# Designing an antibody Fv against a bacterial diguanylate cyclase

The target is a diguanylate cyclase from Gammaproteobacteria, possibly a single domain of it: MLDIDHFKKINDTYGHLEGDRVLKKLGQLLISQSEKTDLVSRFVGEEFLIFRPNTNRDDMLLFCKKLHVLMADIVIGTISLKGSIGVSFFSERMTFDDVFTQADSALYNAKELGRNRTEIYSNN

The starting antibody Fv has these heavy and light chains: VH: EVQLLESGGGLVQPGGSLRLSCAASGFTFSGYRMSWVRQAPGKGLEWVSTIGQSGDKKYDAESVKGRFTISRDNSKNTLYLQMNSLRAEDTAVYYCAKLRAVKISTGAQFILDPWGQGTLVTVSS VL: QSALTQPRSVSGSPGQSVTISCTGTRSNSISNLAVSWYQQHPGKAPKVIIYDDSKRISGVPDRFSGSKSGNTASLTISGLQAEDEADYYCSAFYDGKFLFGGGTKVTVL

Predicted complex (target, then binder):
Amino acid sequence: MLDIDHFKKINDTYGHLEGDRVLKKLGQLLISQSEKTDLVSRFVGEEFLIFRPNTNRDDMLLFCKKLHVLMADIVIGTISLKGSIGVSFFSERMTFDDVFTQADSALYNAKELGRNRTEIYSNN
Amino acid sequence: EVQLLESGGGLVQPGGSLRLSCAASGFTFSGYRMSWVRQAPGKGLEWVSTIGQSGDKKYDAESVKGRFTISRDNSKNTLYLQMNSLRAEDTAVYYCAKLRAVKISTGAQFILDPWGQGTLVTVSS
Amino acid sequence: QSALTQPRSVSGSPGQSVTISCTGTRSNSISNLAVSWYQQHPGKAPKVIIYDDSKRISGVPDRFSGSKSGNTASLTISGLQAEDEADYYCSAFYDGKFLFGGGTKVTVL
Repeated sequence: MLDIDHFKKINDTYGHLEGDRVLKKLGQLLISQSEKTDLVSRFVGEEFLIFRPNTNRDDMLLFCKKLHVLMADIVIGTISLKGSIGVSFFSERMTFDDVFTQADSALYNAKELGRNRTEIYSNN
Repeated sequence: EVQLLESGGGLVQPGGSLRLSCAASGFTFSGYRMSWVRQAPGKGLEWVSTIGQSGDKKYDAESVKGRFTISRDNSKNTLYLQMNSLRAEDTAVYYCAKLRAVKISTGAQFILDPWGQGTLVTVSS
Repeated sequence: QSALTQPRSVSGSPGQSVTISCTGTRSNSISNLAVSWYQQHPGKAPKVIIYDDSKRISGVPDRFSGSKSGNTASLTISGLQAEDEADYYCSAFYDGKFLFGGGTKVTVL
């Protein structure tokens, strides 16, 4: 789960046409970095879902780091685009609702910890 | 088992206010997005409002924007709907519902599952 | 006015099939959206029976089937039974909001 940091402020400051341009550019970026087996979708407003079935923890974290770097190349006025990412990994006993909810919880934690970061869901 | 129990409905005059509550149990309430959906007597379903798990993101139907405020208290496992400036057309049964994520061919979709039993709000002189 | 268009009612005899249509409006096309279907018995809360156009929720009988072609989704109830008498709503999720059809009353004759 990826969410654009401060997207309401982007719309309020630069207008909804610029906000829509940012969403389009981010969507194109995510598709360009996806594998053939990935699902990339815009989910709710400025939220994006990336489902990557053929990966591991280390490769997914490297992918997220790369996304943060590439997102910074998207410029709005004088500022670089930033986003928060929450990650969860599917296991045999998890439903889709479970893994989605864990990623959504990790996304919230990323926002609480200062935004512009990736957090992995942890049972601790 | 997941349970949602609405309360706070009743008779109110036009221009009045009312606060609905939805008590949640059987799941980790703070992990899930929640919605209010209403149904006028003899009429169809109308989505009212949705709130994110922390309460920081809210989405309102145009028909209620500026008058209704969705909120939640995760420490009490309770969803709220503050209804102000009530009108006769707001007369309905109000349901709370949990958003459930399901995998679809193009990504994911939200569906509403489960729903509460509903609470009746009547706006009349 | 509903976000999606459904017929007000359909009826059939026990054992027959009925089909309920759900058509996107000018403001709310469903061609590229996943459609869900909700069943509501009188005095009860709605419950979801179909998602992603054609996928049944666990426990829903296979006589309920869904499809979509272009801007029109369909729910078909084959082998119609008395307990299928209910209101049926199509729905879609888009950009943080739930769209609902106006509802269709199924009457079993």

The site combines a hydrophobic patch, formed by strand residues F43 and V44 and helical F96 and F100, with acidic residues including D3, E46, E47, D97 and D104. CDR-H3 lies across the patch, heavy R33, K57 and K98 form salt bridges with the acids, and CDR-L3 meets target V44 and G45. Numbering is sequential along each chain. All structures here are modeled, so every effect on binding is a prediction and not a measurement.

## The rim and the hydrophobic patch

The first candidate, heavy S105H, leaves the calculation essentially unchanged. Serine and histidine both merely graze target L39, so the larger side chain finds nothing new to engage. The starting design stays.

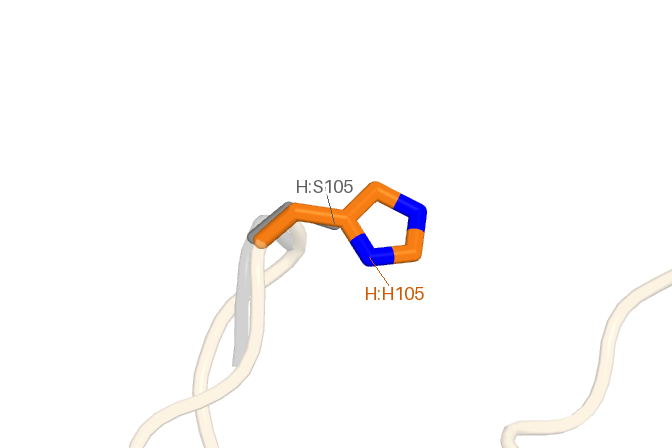
Heavy S105H, with the old side chain gray and the new one orange; target residues, blue in these close-ups, are too distant to be drawn here. Throughout, dashed lines are the polar contacts of just the one model drawn; a bond that most other predictions lack is treated as absent in the text.

Heavy G31N with Y32H is favored by the calculation. In CDR-H1, G31 only skims target T101, whereas asparagine offers an amide that hydrogen bonds to target Y121. Histidine takes over the tyrosine's contact with T101. Elsewhere, heavy D56 settles against target Y108, and heavy A108 against F100. The new hydrogen bond may help, but neither substitution is tested alone. Both are carried forward.

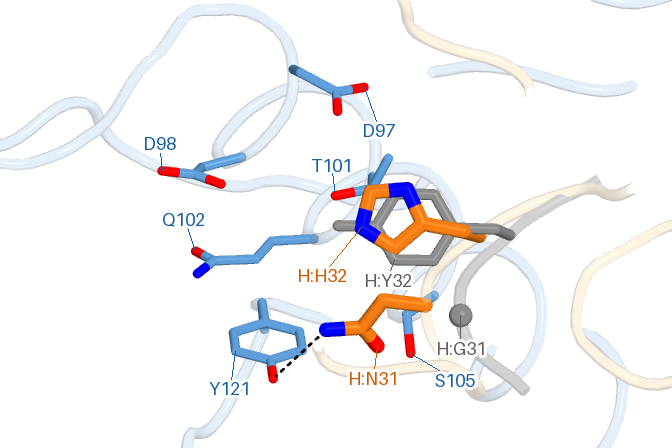
Heavy G31N and Y32H beside target D97, T101, S105 and Y121.

Adding heavy G55E, heavy F110L and light Y94D gives a candidate that is more likely to bind, by the model. Leucine covers target F43 and F100 as phenylalanine does, so an aromatic ring seems unnecessary there. The other two positions have no consistent target contact before or after, and heavy D56 leaves Y108. The contacts do not explain the gain, but all three substitutions join the best design so far.

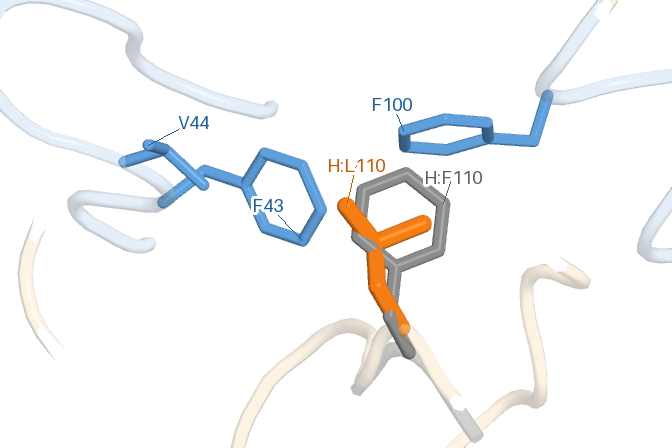
Heavy F110L with target F43, V44 and F100.

## CDR-H3 between D97 and the strands

Heavy R100K makes no appreciable difference to the prediction. Lysine rests against target D97 as arginine does, which suggests that the guanidinium group has no special role. Arginine stays.

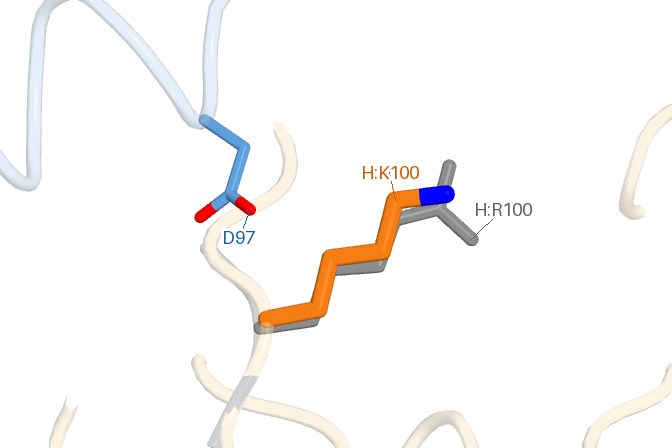
Heavy R100K next to target D97.

The calculation disfavors heavy R100W, G107A and L110F together. Tryptophan still lies against target D97, and the restored phenylalanine still meets F43 and F100. Glycine at heavy 107 skirts target L39, S41, L49, F51 and F96, while alanine brushes only S41 and F96. Heavy Y59 gains contact with V44, but heavy A108 loses F100, and heavy H32 loses a hydrogen bond it makes to D97 in the best design so far. The added bulk may shift the loop, though no single substitution can be blamed.

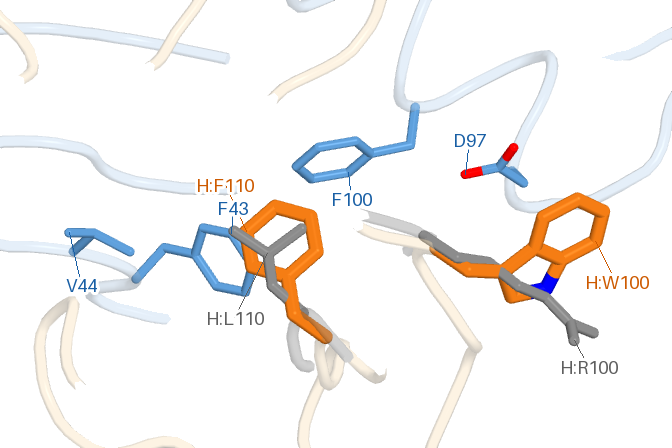
Heavy L110F and R100W with target F43, V44, D97 and F100.

Heavy G107E alone is strongly disfavored. Glutamate makes only glancing contact with target L39 and S41, and the bond from heavy H32 to D97 again disappears. A carboxylate probably fits poorly on this largely nonpolar surface, and the loop may also depend on glycine's small size or backbone freedom.

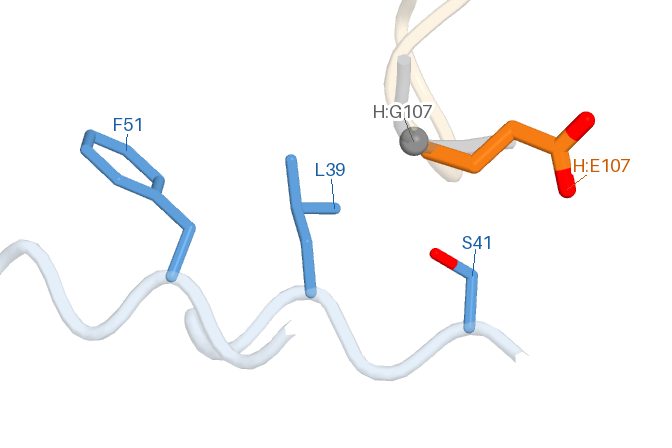
Heavy G107E near target L39, S41 and F51.

With heavy L99N, the model finds binding more likely. Neither leucine nor asparagine does more than brush target D97. The gains appear elsewhere, as heavy Y59 closes onto target V44 and light F93 onto F43. I read this as an indirect effect, perhaps on how CDR-H3 seats the neighboring loops. The candidate becomes the best design so far.

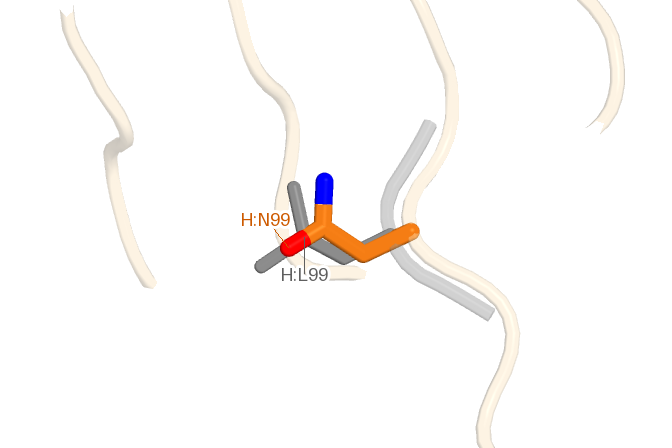
Heavy L99N, with no target residue near enough to be drawn.

Heavy R100K, A101N and L110I together are much less likely to bind, by the model. Lysine keeps the contact with target D97. Like alanine, N101 sits against F96 and F100 and bonds to D97 through its backbone, and it adds a further hydrogen bond to D97. Isoleucine, however, holds F43 without reaching F100, while heavy Q53 loses target S105 and light F93 loses F43. Since R100K was neutral earlier, suspicion falls on a polar amide beside the aromatic rings, on the branching of isoleucine, or on both.

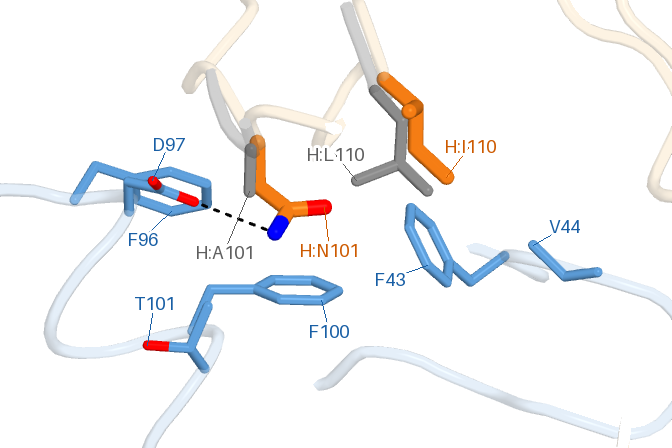
Heavy A101N and L110I among target F43, F96, D97 and F100.

## The acidic cluster and the aromatic residues beside it

Heavy R33Y is disfavored by the calculation. Arginine forms salt bridges with target E47 and D104, whereas neutral tyrosine only grazes them and F43. Heavy Q53 gains a hydrogen bond to D104, but heavy L110 slips off F100. The likeliest reading is that these acids need a positive partner.

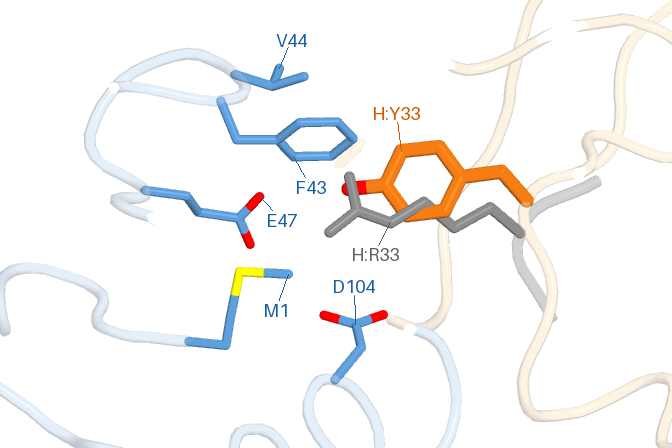
Heavy R33Y with target F43, E47 and D104.

The model strongly disfavors heavy A101R, heavy V102T and light F93M in combination. Beforehand, A101 nestles against target F96 and F100, V102 skims F96, and light F93 covers F43 and V44. Afterward, the Fv cannot be placed reliably, so there are no new contacts to read. Arginine may be too large for the alanine's place, but the other substitutions could contribute.

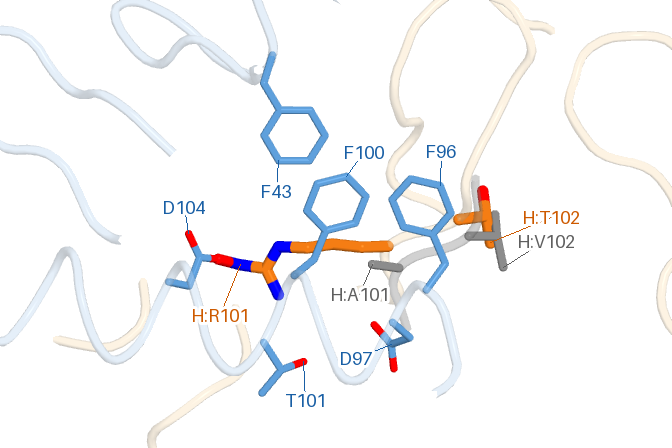
Heavy A101R and V102T with target F43, F96, D97 and F100.

Heavy N31W with A108T is less likely to bind, by the model. N31, which by now hydrogen bonds to target S105, gives way to a tryptophan lying against Y121. Threonine keeps the alanine's contacts with F43, F96 and F100 and also reaches L49. The wider contact brings no net benefit, possibly because the hydrogen bond is lost or because a hydroxyl suits the hydrophobic patch poorly.

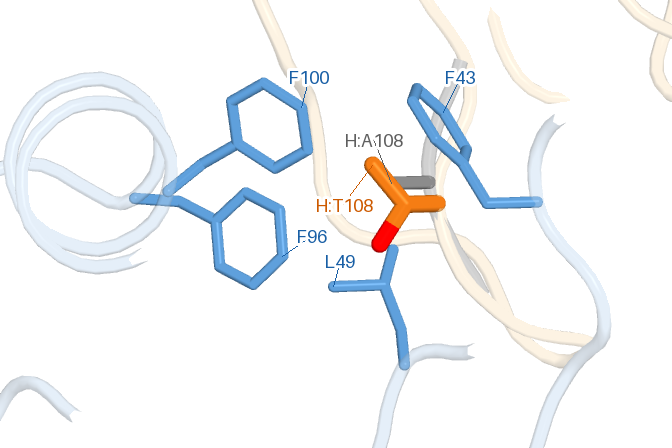
Heavy A108T among target F43, L49, F96 and F100.

Combining heavy G107Y, heavy A108S and light G96Q makes predicted binding far less likely. The original heavy residues lie along the target strands and the aromatic patch, and light G96 just reaches V44. The modeled complex becomes too uncertain to interpret. Crowding by tyrosine would agree with the earlier results at heavy 107, but is not isolated here.

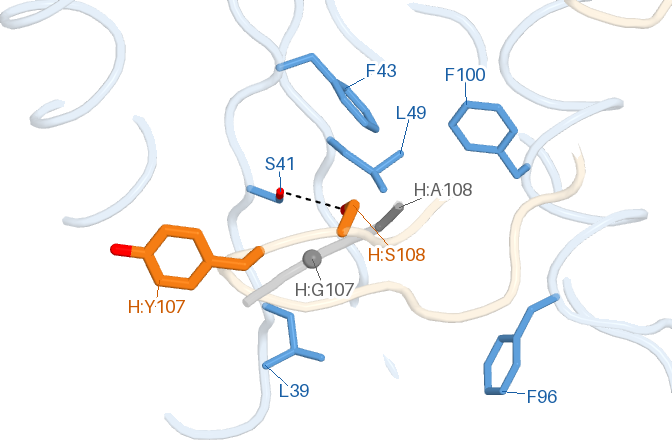
Heavy G107Y and A108S near target L39, S41, F43, L49, F96 and F100.

Heavy R33S, heavy D56G and light G96N are strongly disfavored as a set. Serine gives up the salt bridges to target E47 and D104, and glycine removes the one D56 now makes with K111. Light N96 grazes V44 much as glycine does. Heavy K57 switches from E46 to E47, while heavy Y59 loses V44 and L110 loses F100. Lost charge pairing is a plausible cause, in line with R33Y.

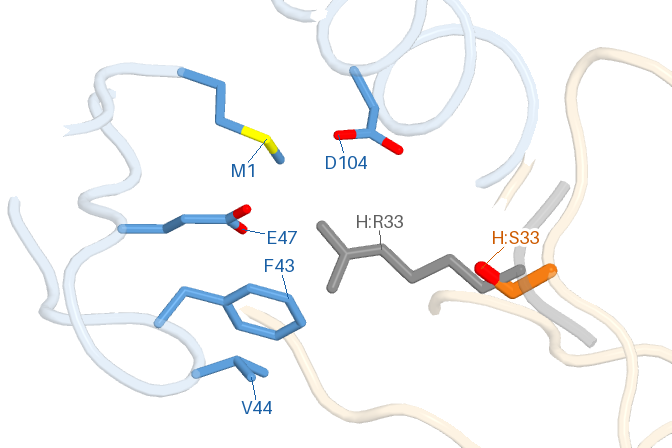
Heavy R33S with target F43, E47 and D104.

## Around V44 and D97

The calculation disfavors heavy Y59G, heavy G107A and light F93Y together. Removing the heavy Y59 ring leaves that position without a hold on target V44, and light Y93 keeps V44 but loses F43. Heavy A107 lightly touches S41, L49 and F96, though no longer L39. Thinner hydrophobic coverage may account for the result.

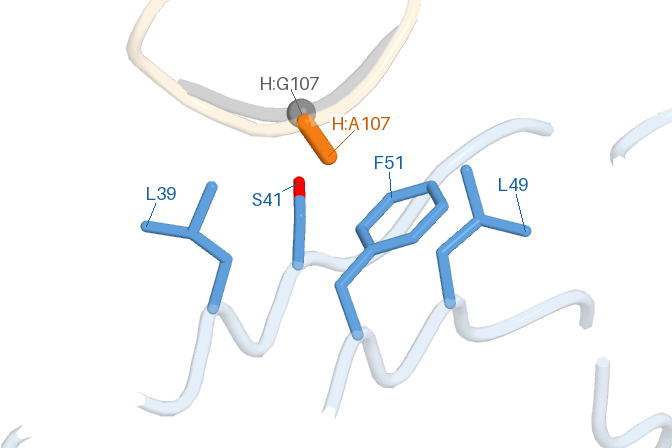
Heavy G107A near target L39, S41, L49 and F51.

Heavy Y59I with R100E is neither favored nor disfavored. Isoleucine makes only marginal contact with target V44, and glutamate stays against D97 despite their like charges. Unless the substitutions offset each other, neither the ring at heavy 59 nor the positive charge at heavy 100 seems essential. Neither substitution is kept.

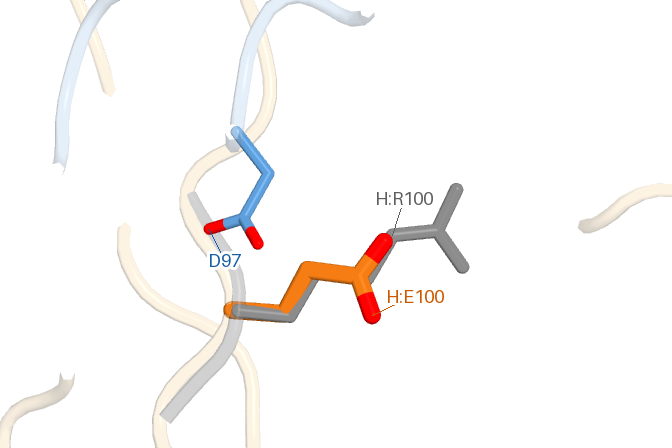
Heavy R100E next to target D97.

## What the target wants

The best design overall carries heavy G31N, Y32H, G55E, L99N and F110L with light Y94D. The calculation strongly favors it over the start and models its interface with confidence.

Its sequences are: VH: EVQLLESGGGLVQPGGSLRLSCAASGFTFSNHRMSWVRQAPGKGLEWVSTIGQSEDKKYDAESVKGRFTISRDNSKNTLYLQMNSLRAEDTAVYYCAKNRAVKISTGAQLILDPWGQGTLVTVSS VL: QSALTQPRSVSGSPGQSVTISCTGTRSNSISNLAVSWYQQHPGKAPKVIIYDDSKRISGVPDRFSGSKSGNTASLTISGLQAEDEADYYCSAFDDGKFLFGGGTKVTVL

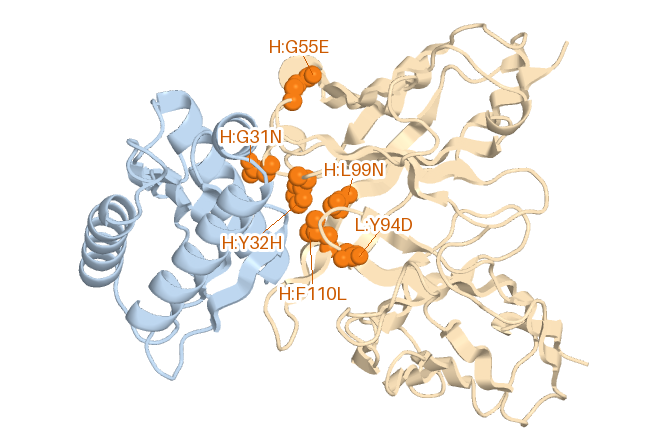
The final complex, with the target pale blue, the Fv pale orange and side chains that differ from the start as orange spheres.

The predictions favor compact nonpolar residues against target F43, F96 and F100: alanine at heavy 101 and 108 and leucine at heavy 110, with light F93 covering F43 and V44. These preferences come from combined substitutions. Single substitutions give firmer support to arginine at heavy 33, facing E47 and D104, glycine at heavy 107, and asparagine at heavy 99, which probably acts indirectly.

Around that core, the favored design pairs heavy K57 with D3 and E46, K98 with D97, and D56 with K111, and sets polar N31 and H32 against the helix bearing T101 and S105. Heavy 100 and 105 appear more tolerant. The model argues against removing the charge at heavy 33, adding charge or bulk at heavy 107, and placing larger or more polar side chains against the aromatic patch, even when they add contacts.